# Mutations in a minibinder against the N-acetyltransferase GCN5

The starting design is a 90-residue minibinder that rests its first and third helices against the N-acetyltransferase GCN5 from Enterobacterales. All structures and binding changes described here are computed, not measured in the lab.

Target sequence: MPISIRHVLPEETATVYRLIPEFAGLHDAQAIRQRIGERVACALVAYDGAEPVGFKLGYESAPGEFYSWLNGVVPAYRRDGVAQQLLETQECWARENGYQRLYVKTRNQFRAMLMLLVRNGYQVIRLEKKGEAADYRLLLEKSLTDA

Starting design: DPLGRLRERFQRIARARLEVAERAGDREAVRQIREILRLAAQLGPVSDEEEVRAAYRIVLQAVAAGDYELALSLLRDYRAKGIYLGSPER

Predicted structure:
């Protein structure tokens, strides 16, 4: 069965990312609503049939700029291209809605995510030192408007 | 001005979608988005500001998802209610 991706309300991603060990206990639906506020948001859930297996949540950080805030894939599905499909769907959505740049933060230790971003044309534009090198935060950017 | 900022955001998203529809030659989407812009510009100051902002947010989500039939249906409902809800019945 192919993976399908649906747009959902931002707070609905909370039920999916609680299935992902790295996000357990971090944000509830209320925290997500408060962070998003009145910003334009794109919230995606990937499904295998009826089962949610991944998500990607972002919001407009400034006019023309979109920030991909949270994303993850349930461990059993991490080799099935789910993250790639979610990334492509968010990029298509952002282009269609006039965003010119997409930003993502990740930690230095999340090698698979970093490889995915670099492979898809994101560039590291800032490093923020915090704690050990594995905890350093990387900010990546992709231009959505170039020819 | 929260309502003004939301209106600007709405306008920006709707116009971006219009440009996509125009380049694709999607005449029905172009017609729908232009009507959405016209109707949304008339949502307004005769209603409770919170109600107007809630309407803009819901319609914006529909437009940003490309669901122009839903956006139009919502706008028509909100405008009818807003026009008459803003004036007390006798």
């Amino acid at each position: 069965m192919p993976i399908s991706i649906r747009h959902v309300l931002p707070e609905e991603t909370a039920t999916v990312y609680r299935l992902i060990p790295e996000f357990a206990g971090l944000h509830d639906a209320q925290a997500i609503r408060q962070r998003i506020g009145e910003r334009v948001a794109c919230a995606l859930v990937a499904y295998d049939g009826a089962e949610p297996v991944g998500f990607k949540l972002g919001y407009e950080s400034a006019p023309g700029e979109f920030y991909s805030w949270l994303n993850g894939v349930v461990p059993a599905y991490r080799r099935d291209g789910v993250a790639q499909q979610l990334l492509e769907t968010q990029e298509c959505w952002a282009r269609e809605n006039g965003y010119q740049r997409l930003y993502v933060k990740t930690r230095n230790q999340f090698r698979a995510m970093l490889m995915l971003l670099v492979r898809n044309g994101y560039q590291v534009i800032r490093l923020e030192k915090k704690g050990e090198a594995a905890d350093y935060r990387l900010l990546l950017e992709k231009s959505l408007t170039d020819a | 001005d929260p309502l003004g900022r939301l209106r600007e955001r709405f306008q920006r998203i709707a116009r971006a979608r219009l440009e996509v529809a125009e380049r694709a030659g999607d005449r029905e989407a172009v017609r729908q988005i232009r009507e959405i812009l016209r109707l949304a510009a008339q949502l307004g100051p005769v209603s409770d500001e919170e109600e107007v902002r809630a309407a803009y947010r819901i319609v914006l989500q529909a437009v940003a998802a490309g669901d122009y039939e839903l956006a139009l249906s919502l706008l028509r409902d909100y405008r009818a209610k807003g026009i008459y809800l803003g004036s007390p019945e006798r």

On binder helix 1, Arg9 hydrogen-bonds to the backbone of target Glu38, while Arg12 and Arg17 form salt bridges with target Glu60 and Glu96, respectively. Binder Ile13 lies against target Val40, Asn97 and Tyr99. On helix 3, Arg53 and Arg57 both pair with target Glu38, and Ala64 sits against target Trp93. Each mutant is made from the best design so far, called the parent, and compared with it.

## R53E

In mutant R53E, predicted target binding is diminished. Binder Arg53 forms a salt bridge with target Glu38, and with glutamate there the binder has no reliable pose. The reversal probably turns an attraction into a repulsion.

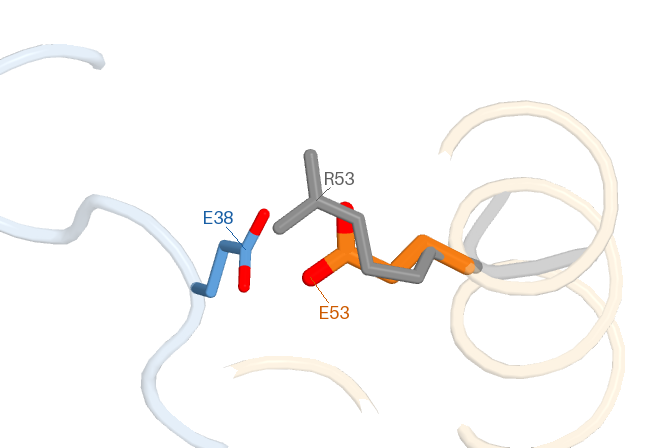
R53E on the parent's pose near target Glu38, with the old side chain gray, the new one orange and the target's residues blue. The close-ups each come from a single predicted structure, whose polar contacts are dashed; the text goes by what most predictions agree on, which may be fewer bonds.

## R12K/Q61L

In silico, the affinity of R12K/Q61L declines relative to the parent. Binder Arg12 pairs with target Glu60 and contacts Pro63, while binder Gln61, on helix 3, grazes target Leu9. The mutant cannot be placed with confidence, and the effects of the shorter cation and the lost amide cannot be separated.

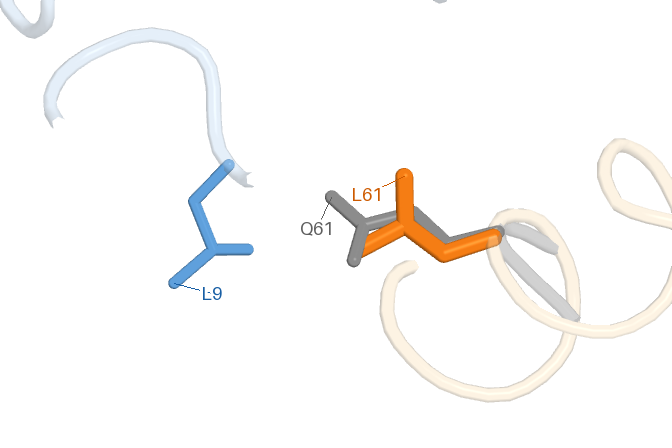
Q61L laid onto the parent's pose beside target Leu9.

## R12F

Predicted affinity for R12F is essentially unaltered. Phenylalanine gives up the contacts with target Glu60 and Pro63 and lies against Gly98 instead, while binder Leu60 replaces Arg9 against target Val40. The new packing may offset the lost salt bridge. The mutation is not carried forward.

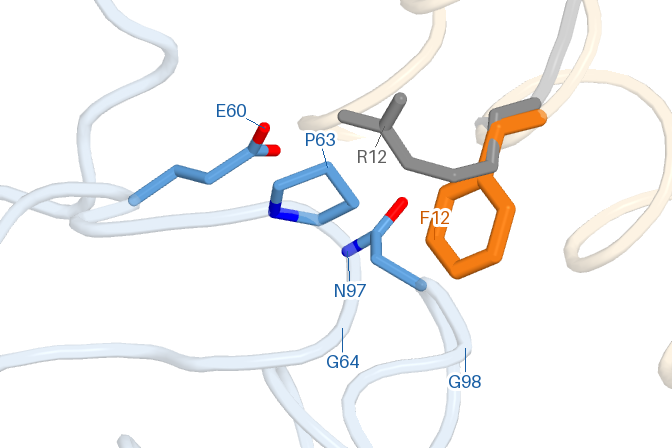
R12F with target Glu60, Pro63 and Gly98.

## R9S

Benchmarked against the parent, R9S ranks about equally for predicted binding. Binder Arg9 contacts target Val40 and the Glu38 backbone, whereas serine hydrogen-bonds to target Glu60. Binder Leu60 gains target Val40, but Ile13 and Val20 lose their packing on target Tyr99 and Glu96. These exchanges appear to cancel, and the parent is retained.

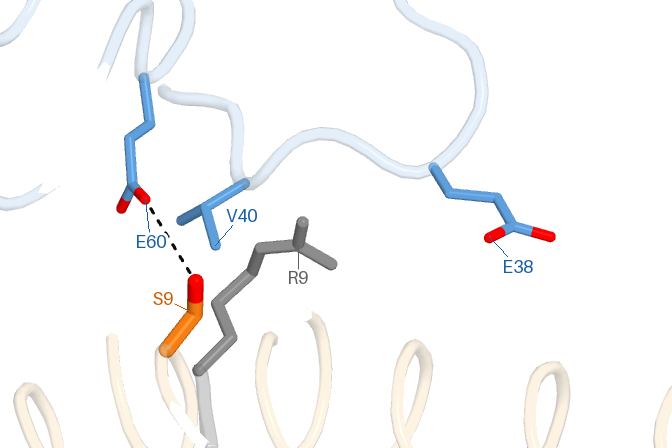
R9S with target Glu38, Val40 and Glu60.

## R17I

Mutant R17I shows diminished binding in the prediction. Binder Arg17 lies along target Glu96, forms a salt bridge with it and hydrogen-bonds to Asn97. Isoleucine can make neither polar interaction, which may explain why no dependable pose emerges.

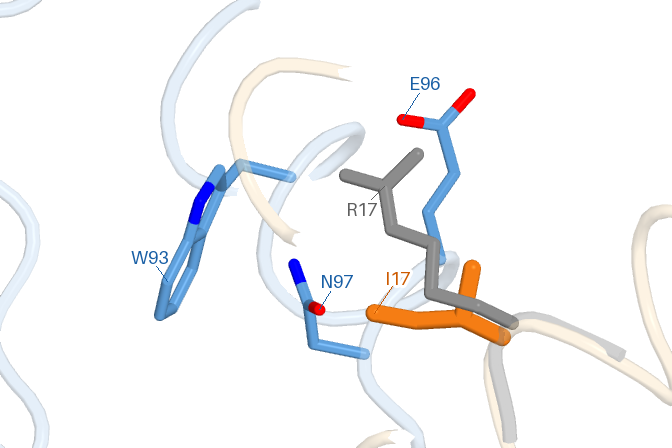
R17I on the parent's pose, with target Trp93, Glu96 and Asn97.

## A16R

The computed affinity of A16R improves greatly over the parent. Binder Ala16, on helix 1, contacts only target Asn97. Arginine keeps that contact, extends over Gly98 and hydrogen-bonds to the backbone of target Arg95. This is the end of a target helix, where exposed carbonyls plausibly suit a long, positive hydrogen-bond donor. Elsewhere, binder Leu6 gains contact with target Glu38, and binder Ile13 loses target Tyr99. A16R becomes the parent.

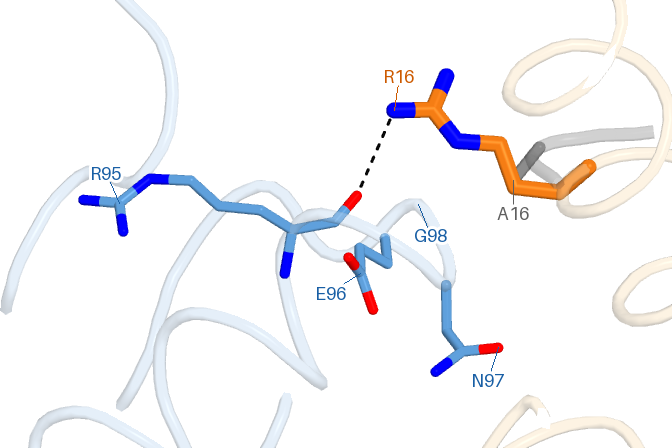
A16R with target Arg95, Glu96, Asn97 and Gly98.

## R57E

Predicted affinity for R57E is severely compromised. In this parent, binder Arg57 rests against target Glu38, and the mutant has no convincing placement. As at position 53, a carboxylate is probably repelled by this acidic part of the target.

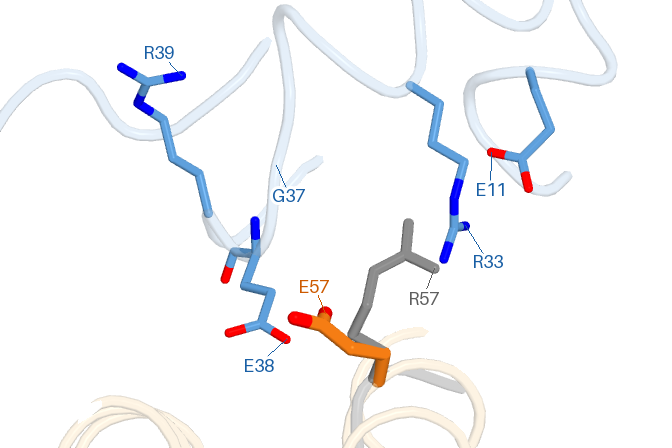
R57E on the parent's pose, with target Glu11, Arg33 and Glu38.

## R17H

Against the parent, R17H ranks far lower for predicted binding. The mutation removes the arginine that pairs with target Glu96, and the pose becomes uncertain. Histidine is shorter and mostly neutral, so it likely lacks both the reach and the charge.

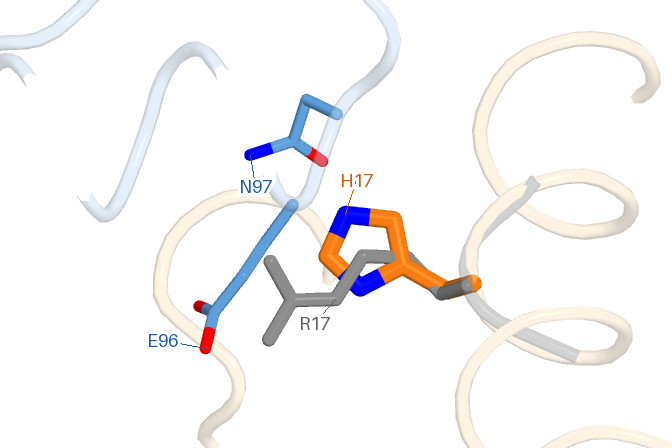
R17H on the parent's pose, with target Glu96 and Asn97.

## Q61N

In mutant Q61N, modelled target binding is enhanced. Binder Gln61 only brushes target Leu9 and Ala41, whereas asparagine packs against Leu9 and hydrogen-bonds to the Val8 backbone. One methylene fewer seems to put the amide in register with this target loop. Binder Arg57 also trades its packing on target Glu38 for a salt bridge with Glu11. The parent is now A16R/Q61N.

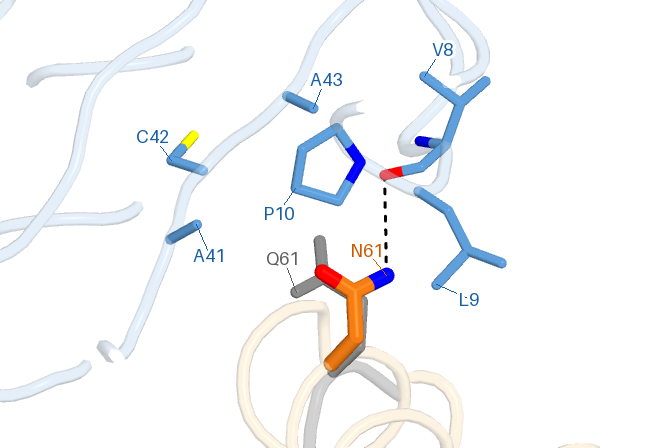
Q61N with target Val8, Leu9 and Ala41.

## R12M/I13V

In silico, the affinity of R12M/I13V falls far below the parent's, and no reliable pose is found. Methionine cannot keep the salt bridge from binder Arg12 to target Glu60, and valine shortens the side chain that covers target Val40 and Asn97. The earlier tolerance of R12F casts some suspicion on I13V, but neither mutation is tested alone.

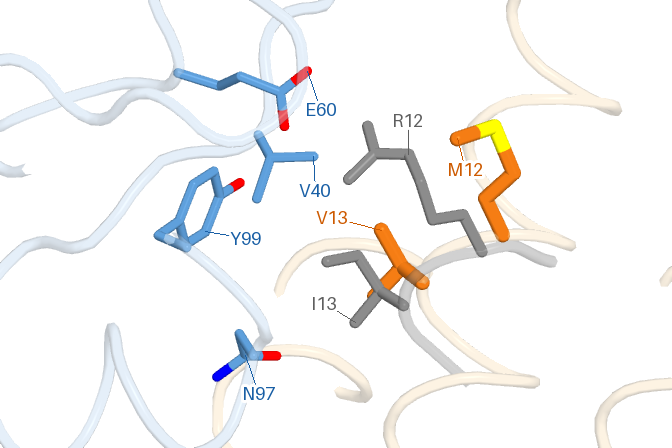
R12M and I13V with target Val40, Glu60, Asn97 and Tyr99.

## I58L

Computed affinity for I58L is compromised. On binder helix 3, leucine packs against target Leu9, which isoleucine hardly reaches in this parent, and binder Leu60 gains target Val40. However, binder Asn61 loses its hydrogen bond to the target Val8 backbone. That bond may be worth more than the added packing.

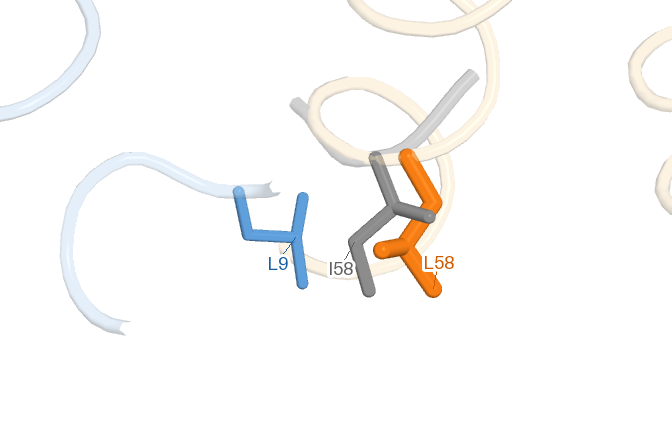
I58L with target Leu9.

## G4A/L6A

Benchmarked against the parent, G4A/L6A ranks far higher for predicted binding. On binder helix 1, position 4 makes no consistent target contact before or after, while position 6 goes from packing against target Glu38 to grazing it. Binder Arg9 now lies against Glu38 and forms a salt bridge with it, and binder Leu60 contacts target Val40.

Removing the leucine may make room for a charged partner beside the glutamate, and replacing glycine may steady the helix, but this mutant alone cannot divide the credit. Both mutations join the parent.

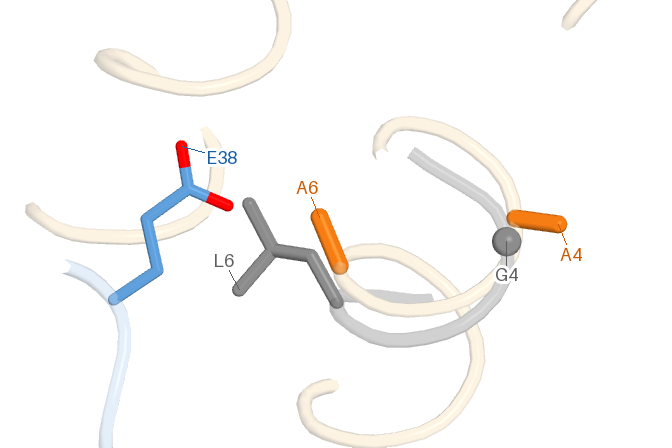
G4A and L6A with target Glu38.

## R17S

Mutant R17S shows greatly diminished binding in the prediction and has no well-defined pose. Binder Arg17 supplies both packing and a salt bridge to target Glu96. Serine, short and uncharged, presumably supplies neither.

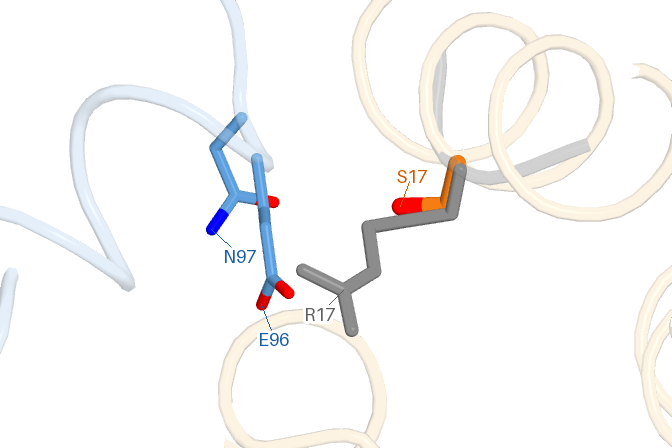
R17S on the parent's pose, with target Glu96 and Asn97.

## P2N/N61R

The computed affinity of P2N/N61R declines sharply relative to the parent, and its placement is uncertain. Binder Pro2 only skims target Glu38, whereas binder Asn61 bonds to the target Val8 backbone and contacts Leu9. A long arginine may not fit where asparagine does, although a cost from P2N cannot be excluded.

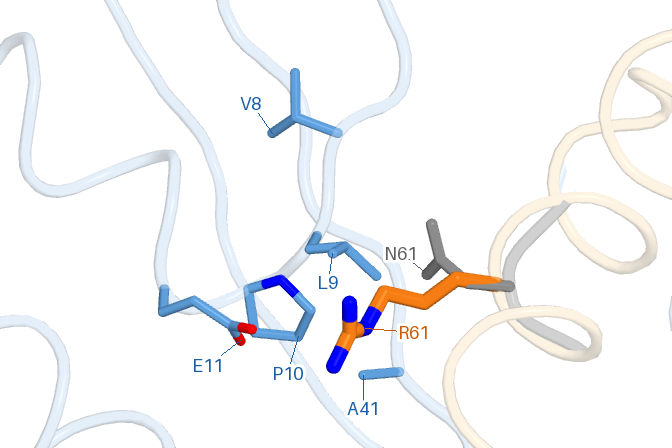
N61R on the parent's pose, with target Val8, Leu9 and Glu11.

## A65W

Predicted affinity for A65W is heavily compromised. Both alanine and tryptophan at this helix 3 position contact target His7, but other contacts change. Binder Arg16 loses a hydrogen bond to the target Glu96 backbone, and binder Arg57 loses its salt bridge with target Glu11, along with an unfavorable approach to target Arg33. The bulky ring may shift the whole binder.

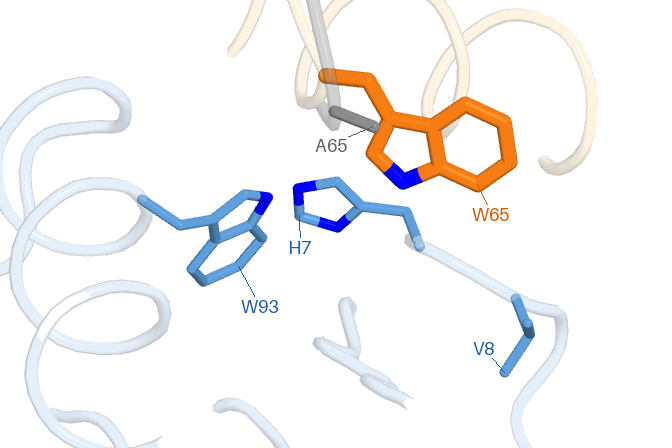
A65W with target His7, Val8 and Trp93.

## R17Y

Compared with the parent, R17Y ranks far lower for modelled binding and yields no trustworthy pose. Tyrosine offers packing surface but cannot replace the salt bridge from binder Arg17 to target Glu96. Together with isoleucine, histidine and serine, it suggests that this position needs a long, positive side chain.

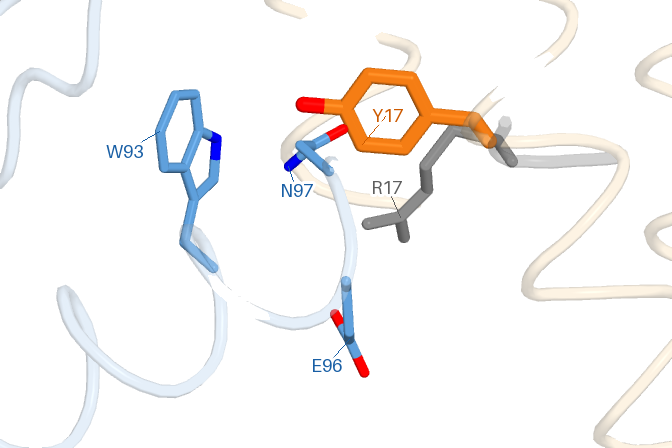
R17Y on the parent's pose, with target Trp93, Glu96 and Asn97.

## A6L

In mutant A6L, predicted target binding is greatly diminished. The restored leucine again presses on target Glu38, binder Arg9 loses its packing and salt bridge there, and binder Leu60 leaves target Val40. Because Ala4 remains, this reversion isolates position 6 and shows that L6A matters to the earlier gain, probably by giving Arg9 access to the glutamate.

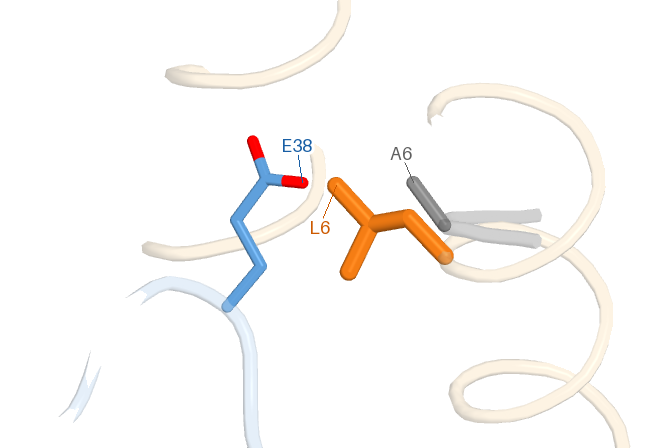
A6L with target Glu38.

## A64V

In silico, the affinity of A64V drops far below the parent's. Binder Ala64 nestles against target Trp93, and its backbone hydrogen-bonds to Trp93 and Asn97. The mutant cannot be placed reliably, likely because a branched side chain prevents the close approach those bonds require.

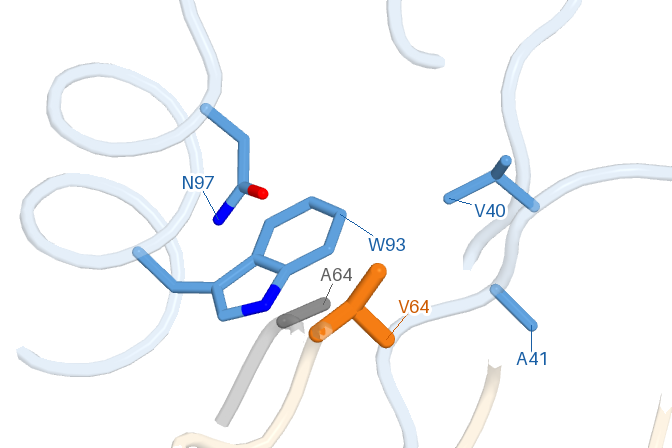
A64V on the parent's pose, with target Val40, Ala41, Trp93 and Asn97.

## A65G

Computed affinity for A65G is compromised. The methyl group of binder Ala65 rests on target His7, whereas glycine makes only glancing contact with His7 and Trp93. Lost packing and a more flexible helix may both contribute. The parent is retained.

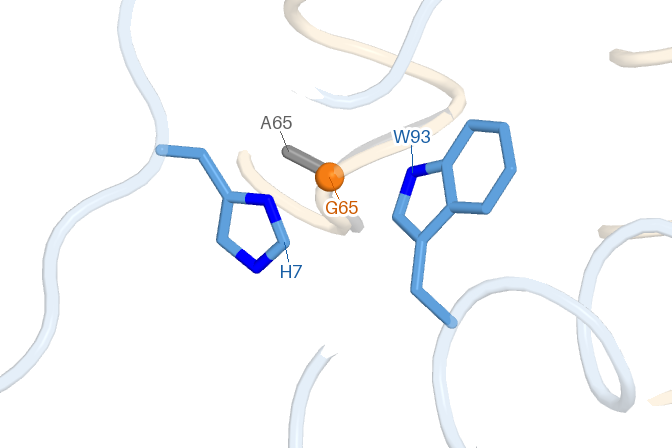
A65G with target His7 and Trp93.

## G4A/L6A/A16R/Q61N

The best design overall carries G4A/L6A/A16R/Q61N. Its predicted binding is far better than that of the starting design, and its interface is modelled with confidence.

Final design: DPLARARERFQRIARRRLEVAERAGDREAVRQIREILRLAAQLGPVSDEEEVRAAYRIVLNAVAAGDYELALSLLRDYRAKGIYLGSPER

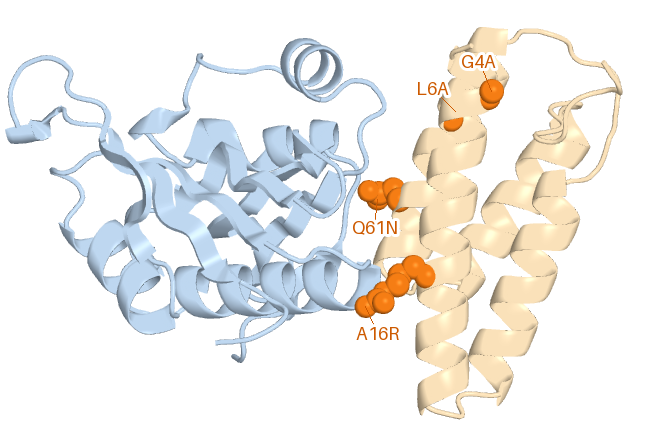
The final complex, with the target pale blue, the binder pale orange and the side chains changed by G4A/L6A/A16R/Q61N as orange spheres.

## What the target wants from a binder

The predictions favor arginines facing the target's glutamates: binder Arg17 with target Glu96, Arg9 and Arg53 with target Glu38, and Arg57 with target Glu11. They also favor side chains of the right length to bond to the target's backbone, with a long arginine at binder position 16 reaching target Arg95 and Glu96, and a short asparagine at position 61 reaching target Val8. Positions 9 and 12 each tolerate a substitution in the starting design, so the arginines are not equally important.

Nonpolar contact comes from binder Ile13 and Leu60 on target Val40, and from binder Ile58 on target Leu9. Alanine is favored at binder position 6 beside target Glu38, at 64 against target Trp93 and at 65 against target His7. The predictions argue against acidic residues at binder positions 53 and 57, replacement of Arg17, leucine at 58, glycine at 65, and added bulk at 6, 64 or 65.